# A two-helix minibinder for a Bradymonadales HTH-type transcriptional regulator

This site poses a problem of mixed chemistry: its helices display aromatic and aliphatic side chains alongside charged ones. A binder must cover the nonpolar surface without stripping water from charges that then find no partner. The target is an HTH-type transcriptional regulator from Bradymonadales, possibly a single domain of it, and the binder has 68 residues. All structures and outcomes here are computed predictions, not measurements.

Target sequence: MRGYNYRTDDQDDAFDRLPAWESLVVEGVGEVIEFWGFKRNMGRVWGLLYLRDQPMSAAELQEALDLSKGAVSMITRDLEQWSVVERVRPAGQSIWHFVAKVDFVEMISRVLKEREQNLVERVKLGLADAERLAREAKADKAVIERIARMRRLADFMDQALSVFLRTARLDVSKTREVLK

Starting binder: GRKSHGELTRRQQRAVYRYRRRELLKMFGREIRKMRESGEISDDEIAEHERFADSFMVGVDRVYRIAM

A model of the two together, with the target as the first chain:
């Protein structure tokens, strides 16, 4: 990983960016986020902030995750927009730092909620409209049935996301009853 | 110090995971059963819904594997 470590002018000491255990978690969170169709670096930045549980500056994030200034600016802006990261100014510091605002499950749930609102809902409504228009136009019965099949699957997907997001906010007391 | 109210023990986290997993499987089972009992949905379409449910649960299980 030669080009990975560009702190070569620190000739007396070896430079480590992340311990192996931290890298595994950060990259794992990135992979989960990417699997759900979002930017991998959103998961990596959020994951690092969550694990370290202390404010980090943009420059610190750049160095720790090997990201450009532009990439960190874009990713932190995205994370702030989703309310999973916030900007703070630690006492005695002149620049803004970032902190993770929510726990891991809540982070995933917020990301999925926004996806549900924008993607699955648009597909559902579009398929329902397409089915109605096809019937009005007296399209072939087999074509109408294929559209209806697509609509039923989209509705099934929407229900799955709704259950997942609804259960993300379970009360601790309800959790303890389930444990019994 | 006081931590956020969202911090749960490992046992509590596993119970929350099992509960959420159970609720999803109940919804999937209910809807698939409705399709079978209607007599109007082909076996191929039902299998399609089952494949989606399986894939969705892989995603859910992966999320909790990272968190726990």

Each trial makes one or more swaps in the binder and is compared with the current lead, initially the starting design.

## The helical core and its flanks

Trial 1 makes p.Leu24Glu/p.Met27Arg/p.Phe28Gln/p.Ala53Glu. The first three original residues cover the target's Phe156, Gln159, Ala160, Val163 and Phe164, while Ala53 grazes Phe156. The modelled interface deteriorates, no reliable pose emerges, and the swaps are dropped. Polar groups probably suit this oily patch poorly, though no single swap can be blamed.

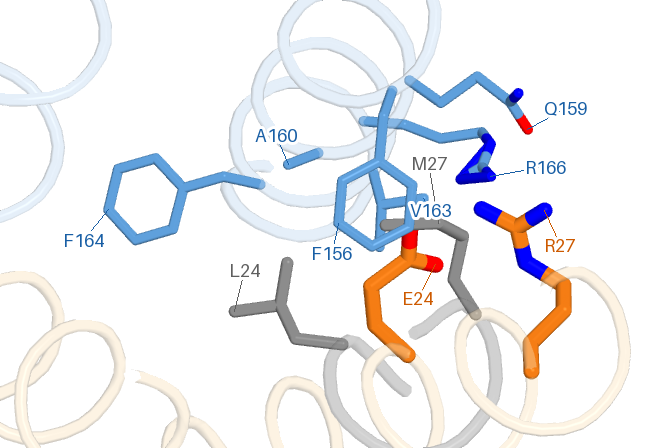
The swaps p.Leu24Glu/p.Met27Arg, overlaid on the earlier pose near target Phe156, Ala160 and Val163, with old side chains gray, new ones orange and target residues blue. Throughout, dashed lines are the polar contacts of just the one model drawn; a bond that most other predictions lack is treated as absent in the text.

Trial 2, p.Glu23Tyr, replaces a side chain resting on target Thr167. The modelled interface deteriorates, so Glu23 stays. Tyrosine reaches the target's Val163 and Val178 and hydrogen-bonds to Arg166, but the pose shifts, and binder Leu24 and Met27 lose some packing. The ring seems to gain its contacts at the core's expense.

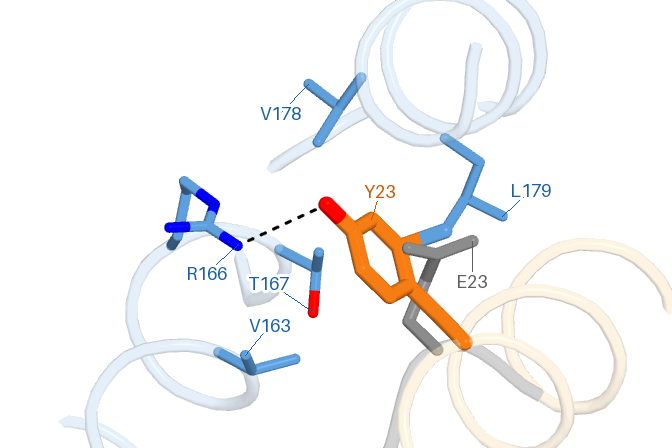
The swap p.Glu23Tyr with target Val163, Arg166, Thr167 and Val178.

In trial 3, p.Ser55Arg lengthens a second-helix residue with no steady target contact. The modelled interface improves, and this variant becomes the current lead. Arginine only brushes target Phe35, while binder Leu24 loses touch with target Phe164, so the contacts do not explain the gain.

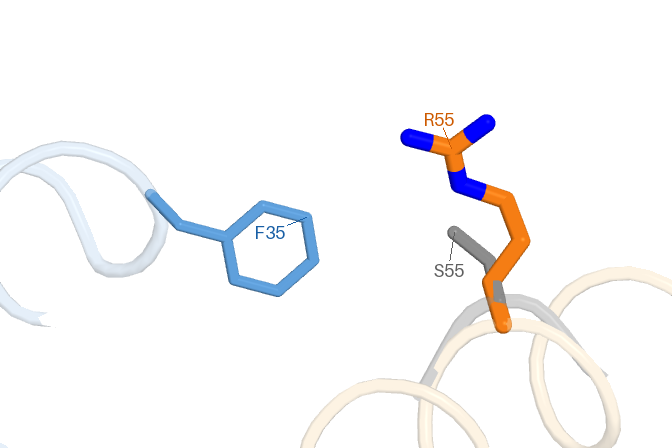
The swap p.Ser55Arg beside target Phe35.

Trial 4 combines p.Arg2Met/p.Leu24Gln/p.Glu45Tyr/p.Ala53Leu. Arg2 has no steady partner, Leu24 covers target Ala160 and Val163, and Ala53 grazes target Phe156. Glu45 forms a salt bridge with target Arg152 and lies against Arg149, near the like-charged Glu145. The modelled interface deteriorates sharply, leaving no trustworthy pose, and the set is discarded. Lost charge pairing or disturbed core packing could each contribute.

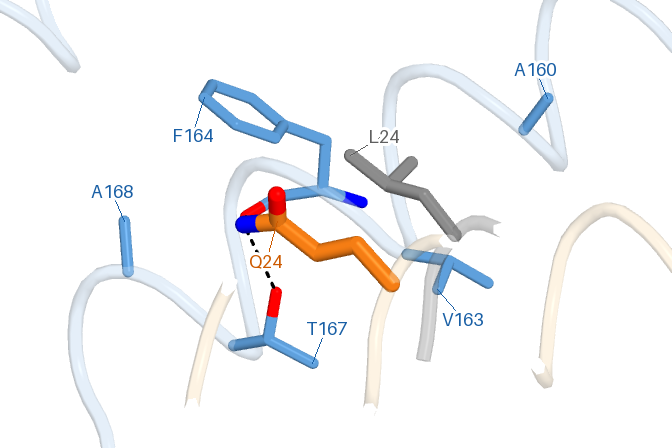
The swap p.Leu24Gln near target Ala160, Val163 and Phe164.

## The first helix, the N-terminal loop and the aromatic core

Trial 5 tests p.Gln12Glu, where glutamine leans on target Val172. The modelled interface is essentially unchanged, and the swap is not kept. Glutamate forms a salt bridge with target Arg176, and binder Leu8 meets target Thr175. An ion pair at the rim may barely repay the water it displaces.

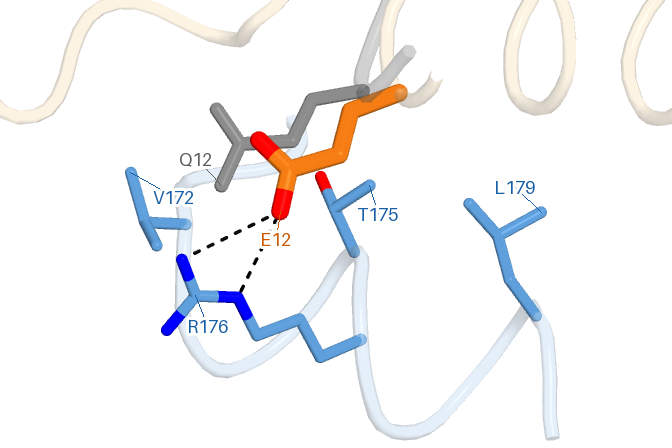
The swap p.Gln12Glu with target Val172 and Arg176.

In trial 6, p.Phe28Arg replaces a ring lying on target Phe156 and Ala160. Here the modelled interface deteriorates, and Phe28 is retained. Arginine scarcely reaches Phe156, the pose moves, and binder Ile32 also comes off that residue. A flexible, charged chain is probably a poor substitute for a flat nonpolar face.

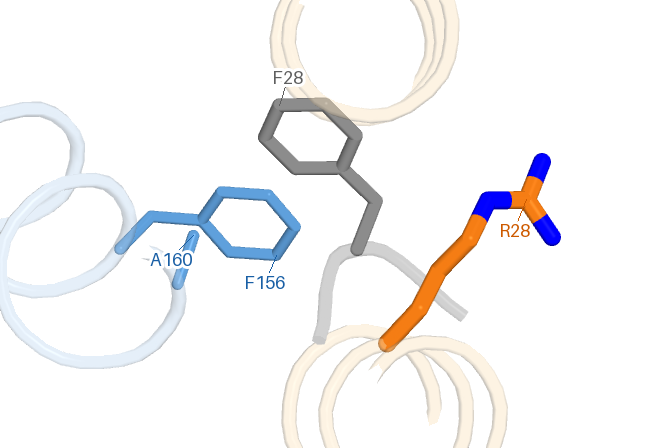
The swap p.Phe28Arg with target Phe156 and Ala160.

Trial 7 makes p.His5Phe in the N-terminal loop, where histidine has no consistent contact. The modelled interface improves, giving a new current lead. Phenylalanine settles on target Val105, and the backbones of binder residues 5 and 6 hydrogen-bond to target Asp103, although binder Ala67 leaves target Phe104. The ring plausibly anchors a loose segment, positioning its backbone for bonding.

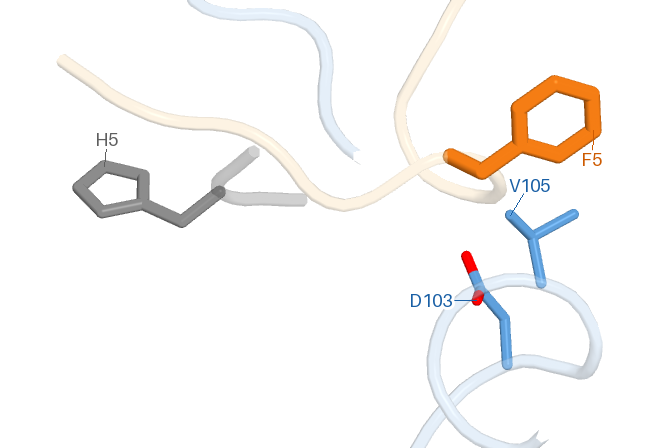
The swap p.His5Phe at target Asp103 and Val105, with the old binder overlaid on the new pose.

Trial 8 introduces p.Tyr19Lys/p.Glu45Arg/p.Phe52Leu/p.Phe56Glu. Tyr19 touches target Thr167 and Val178, and Glu45 pairs with target Arg152. The two phenylalanines together cover the target's Trp36, Phe156, Met157, Ala160, Leu161 and Phe164. A large deterioration of the modelled interface follows, with no dependable pose, and the lead stands. A carboxylate in the hydrophobic core and an arginine facing target arginines are both plausible causes, but neither is isolated.

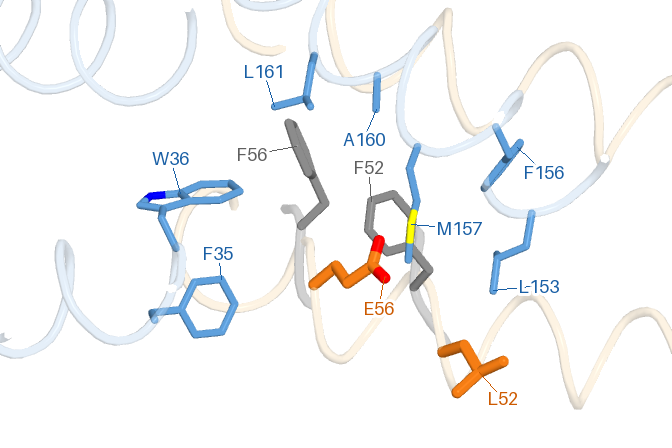
The swaps p.Phe52Leu/p.Phe56Glu, overlaid on the earlier pose near target Trp36, Phe156, Met157 and Leu161.

Trial 9, p.Phe28Tyr, adds a hydroxyl to the ring on target Phe156 and Ala160. The modelled interface holds steady, and the lead keeps phenylalanine. Tyrosine stays on Phe156 but not Ala160. Together with the arginine result, this suggests that ring packing on Phe156 is what matters here.

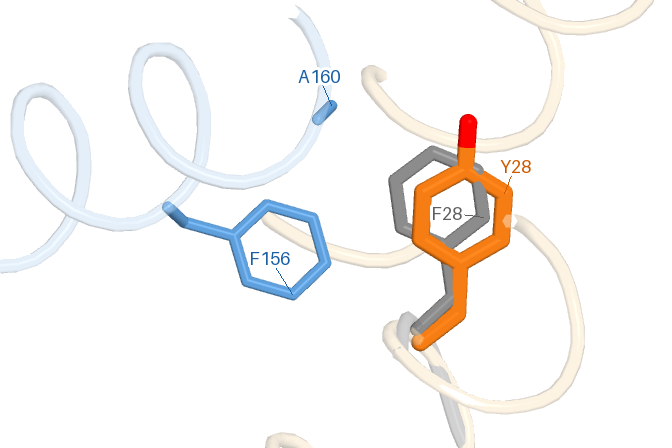
The swap p.Phe28Tyr with target Phe156 and Ala160.

In trial 10, p.Met27Thr shortens a side chain spanning target Gln159, Ala160 and Val163. Little changes in the quality of the modelled interface, and Met27 remains. Threonine touches only Val163, so methionine's extra reach appears dispensable.

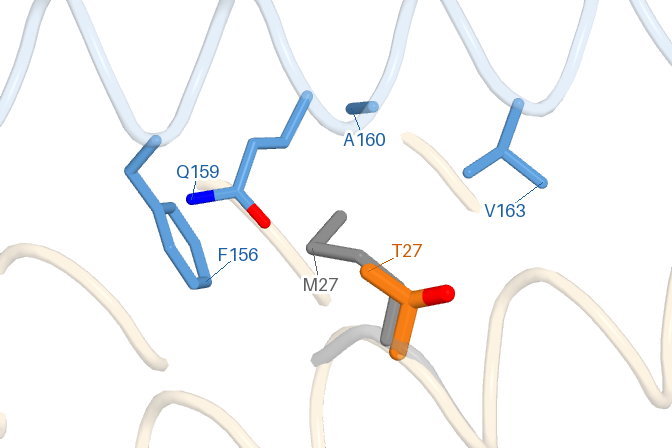
The swap p.Met27Thr with target Gln159, Ala160 and Val163.

Trial 11 makes p.Arg22Gln at a residue that just skims target Val178. The modelled interface is about level, and the swap is set aside. Glutamine finds no steady partner, while binder Ser4 gains a hydrogen bond to target Asp103. Position 22 probably contributes little.

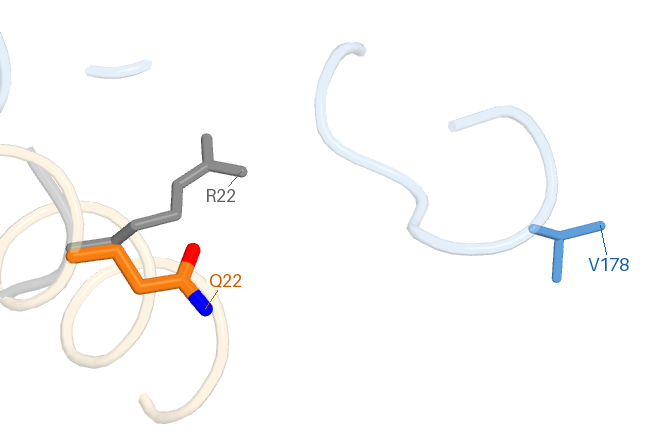
The swap p.Arg22Gln beside target Val178.

## The loop and the polar margins

Trial 12, p.Gly6Ala, adds a methyl group to a residue whose backbone bonds to target Asp103. The modelled interface improves, and Ala6 joins the current lead. The hydrogen bond persists, and alanine now also packs against Asp103. Being less flexible than glycine, it may help hold the loop in its bound shape.

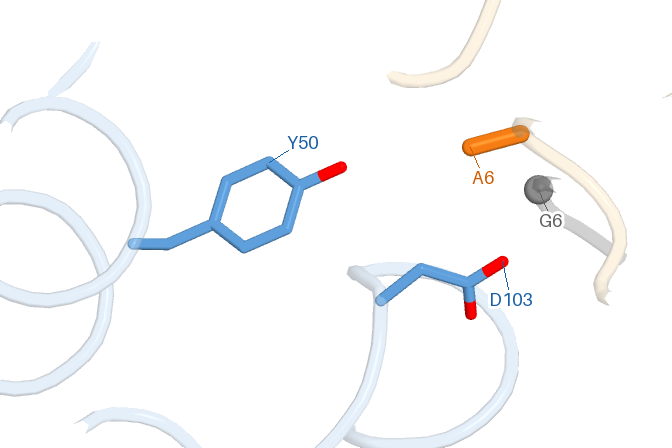
The swap p.Gly6Ala with target Tyr50 and Asp103.

In trial 13, p.Glu31Thr replaces a residue lying against target Phe156 and Gln159. The modelled interface neither gains nor loses appreciably, so Glu31 stays. Threonine keeps the Phe156 contact and hydrogen-bonds to Gln159, and binder Met27 reaches Phe156. The negative charge seems unnecessary here.

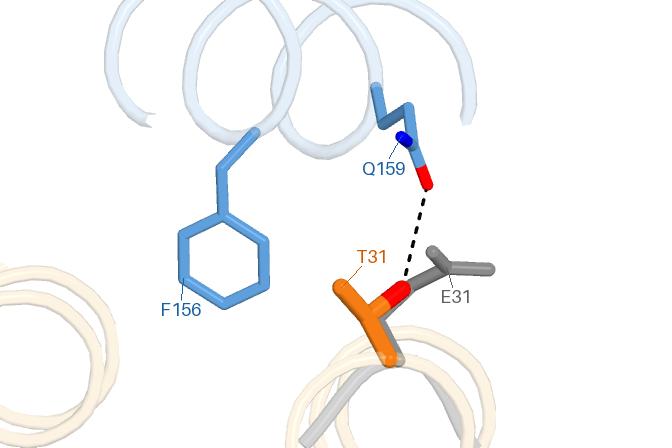
The swap p.Glu31Thr with target Phe156 and Gln159.

Trial 14 repeats p.Gln12Glu in the present lead, where Gln12 has no steady contact. Again the modelled interface is about the same, and the swap is not adopted. Glutamate rests on target Val172 without the earlier salt bridge, consistent with a permissive rim position.

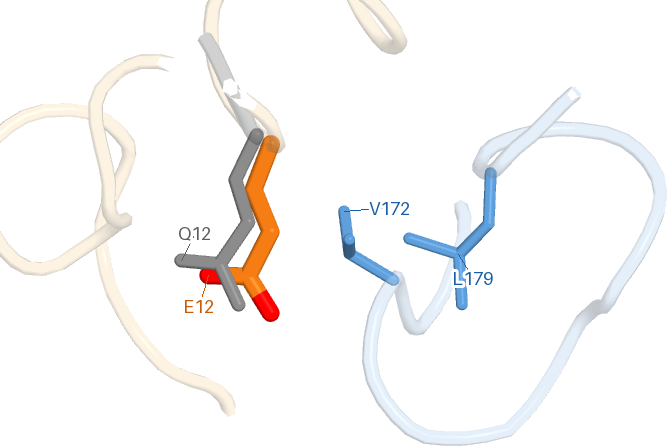
The swap p.Gln12Glu with target Val172 and Leu179.

Trial 15 combines p.Arg2Ile/p.Glu45Ser/p.Arg55Lys/p.Tyr64Leu. Arg2 now bonds to the backbone of target Arg169 and touches Asp171. Glu45 pairs with target Arg152, Arg55 lies on target Phe35, and Tyr64 on target Val105. The modelled interface deteriorates markedly, and all four are dropped. Ile2 packs on Arg169 and Asp171, Ser45 trades the salt bridge for a hydrogen bond, Lys55 only grazes Phe35, and Leu64 loses contact. The loop gains backbone bonds to target Leu170 and Val172, but binder Phe5 and Ala6 release target Asp103. Losing that anchor may matter, though the swaps cannot be separated.

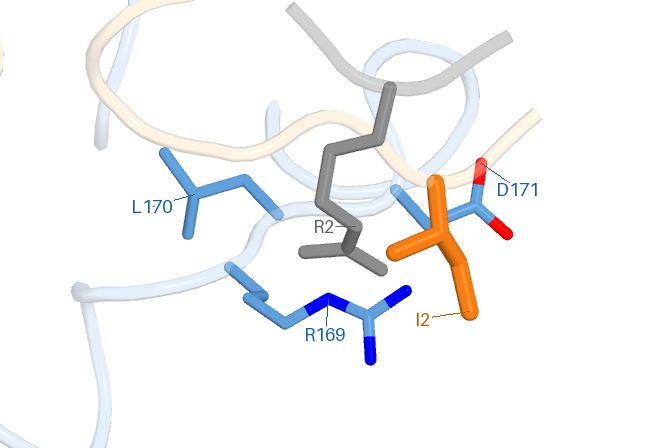
The swap p.Arg2Ile near target Arg169, Leu170 and Asp171, with the old binder overlaid on the new pose.

## The second helix and the adjoining core

Trial 16 makes p.Gln12Glu/p.Arg20Thr/p.Val58Ala/p.Ile66Phe. Gln12 lacks a steady partner, while Arg20 hydrogen-bonds to target Thr167 and the Phe164 backbone and also touches Ala168. Val58 meets target Phe35, and Ile66 covers target Gly28, Val29 and Phe104. The modelled interface improves, and all four enter the current lead.

Glu12 touches target Val172, Thr20 keeps the Thr167 bond and Phe164 packing, and Ala58 still meets Phe35. Phe66 extends its footprint to target Val25 and Val32. Binder Gly59 and Val63 engage target Trp36, and binder Tyr64 reaches target Phe164. A larger ring and a smaller residue at 58 may seat the helix more closely, but the credit belongs to the set.

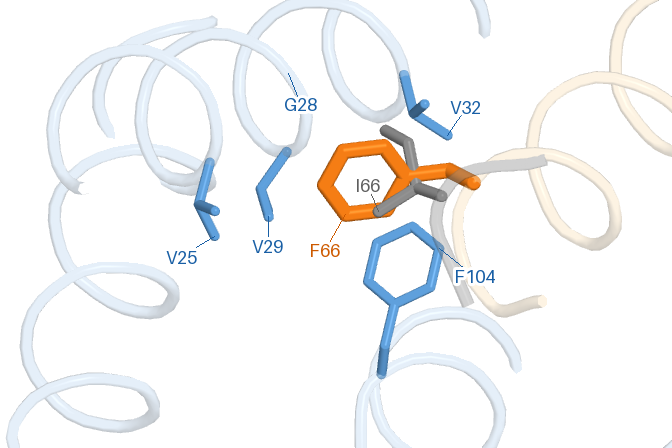
The swap p.Ile66Phe with target Val25, Gly28, Val29, Val32 and Phe104.

Trial 17, p.Gly59Val, adds a branched side chain where the backbone hydrogen-bonds to target Trp36. The modelled interface deteriorates severely, and Gly59 is retained. Valine packs on target Phe35 and Trp36, but the hydrogen bond disappears, binder Ala58 leaves Phe35, and binder Leu8 and Glu12 leave target Val172. The added bulk probably props the helix away from the surface.

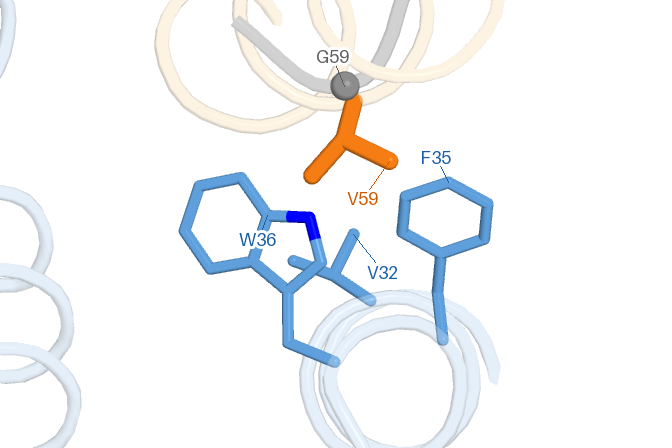
The swap p.Gly59Val with target Val32, Phe35 and Trp36.

Trial 18 introduces p.Ala15Phe/p.Leu24His/p.Glu48Lys/p.Phe52Leu. On the target, Ala15 touches Leu179, Leu24 covers Ala160 and Val163, Glu48 pairs with Arg149 and touches Leu153, and Phe52 covers Phe156, Met157 and Ala160. Overall the modelled interface is unchanged, and the lead stands.

Phe15 spreads over target Leu170, Thr175, Arg176 and Leu179, and His24 bonds to the target backbone at Ala160 and Phe164. Lys48 loses contact, while Leu52 packs on target Leu153, Phe156 and Met157. Gains may offset losses. Leucine at 52 and a polar ring at 24 are evidently tolerated, at least in this company.

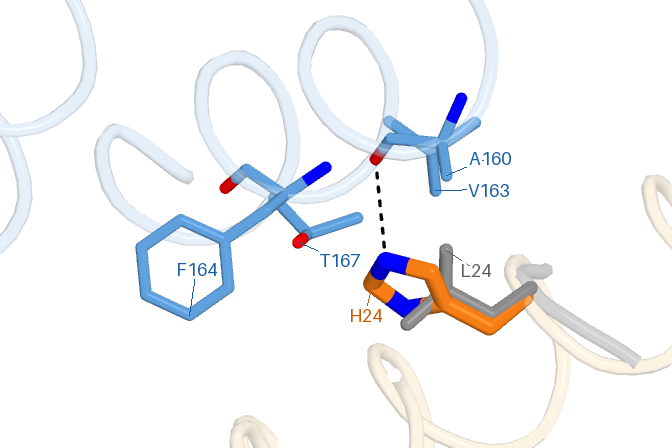
The swap p.Leu24His with target Ala160, Val163 and Phe164.

## What the target wants from a binder

The best design is the lead from trial 16, carrying p.His5Phe/p.Gly6Ala/p.Gln12Glu/p.Arg20Thr/p.Ser55Arg/p.Val58Ala/p.Ile66Phe. Its modelled interface is confidently predicted and far better than the starting one.

Final binder: GRKSFAELTRREQRAVYRYTRRELLKMFGREIRKMRESGEISDDEIAEHERFADRFMAGVDRVYRFAM

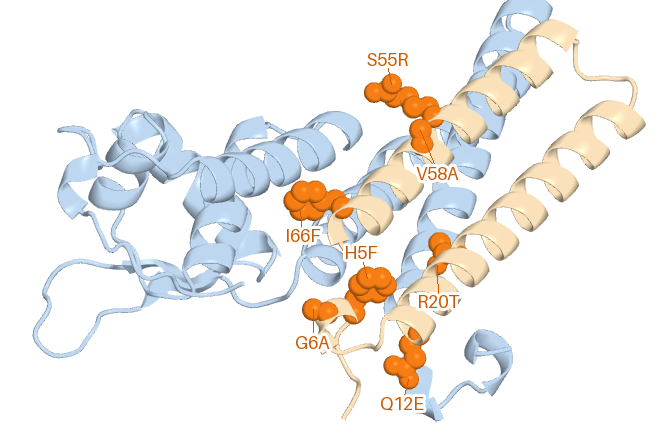
The whole final complex, with the target pale blue, the binder pale orange and side chains that differ from the start as orange spheres.

The predictions favor a largely nonpolar core over the target's Phe156 to Phe164 stretch, supplied by binder positions 24, 28, 52 and 56. An aromatic ring suits position 28; the others are varied only in combination. Along the second helix they favor Arg55 beside target Phe35, glycine at 59 against target Trp36 and, as part of a set, Phe66 on the patch around target Val29 and Phe104. In the loop, Phe5 and Ala6 support contacts with target Val105 and Asp103.

Acidic binder residues at 44, 45 and 48 complement target Arg149 and Arg152. Every variant replacing Glu45 fares much worse, though always with other swaps, and Glu48 is lost in one set at no net cost. Positions 12, 22, 27 and 31 accept the polar swaps tried singly.

The predictions disfavor arginine at 28, tyrosine at 23, valine at 59 and several charges added to the core at once. Extra contacts do not appear to help when they displace the packing already in place.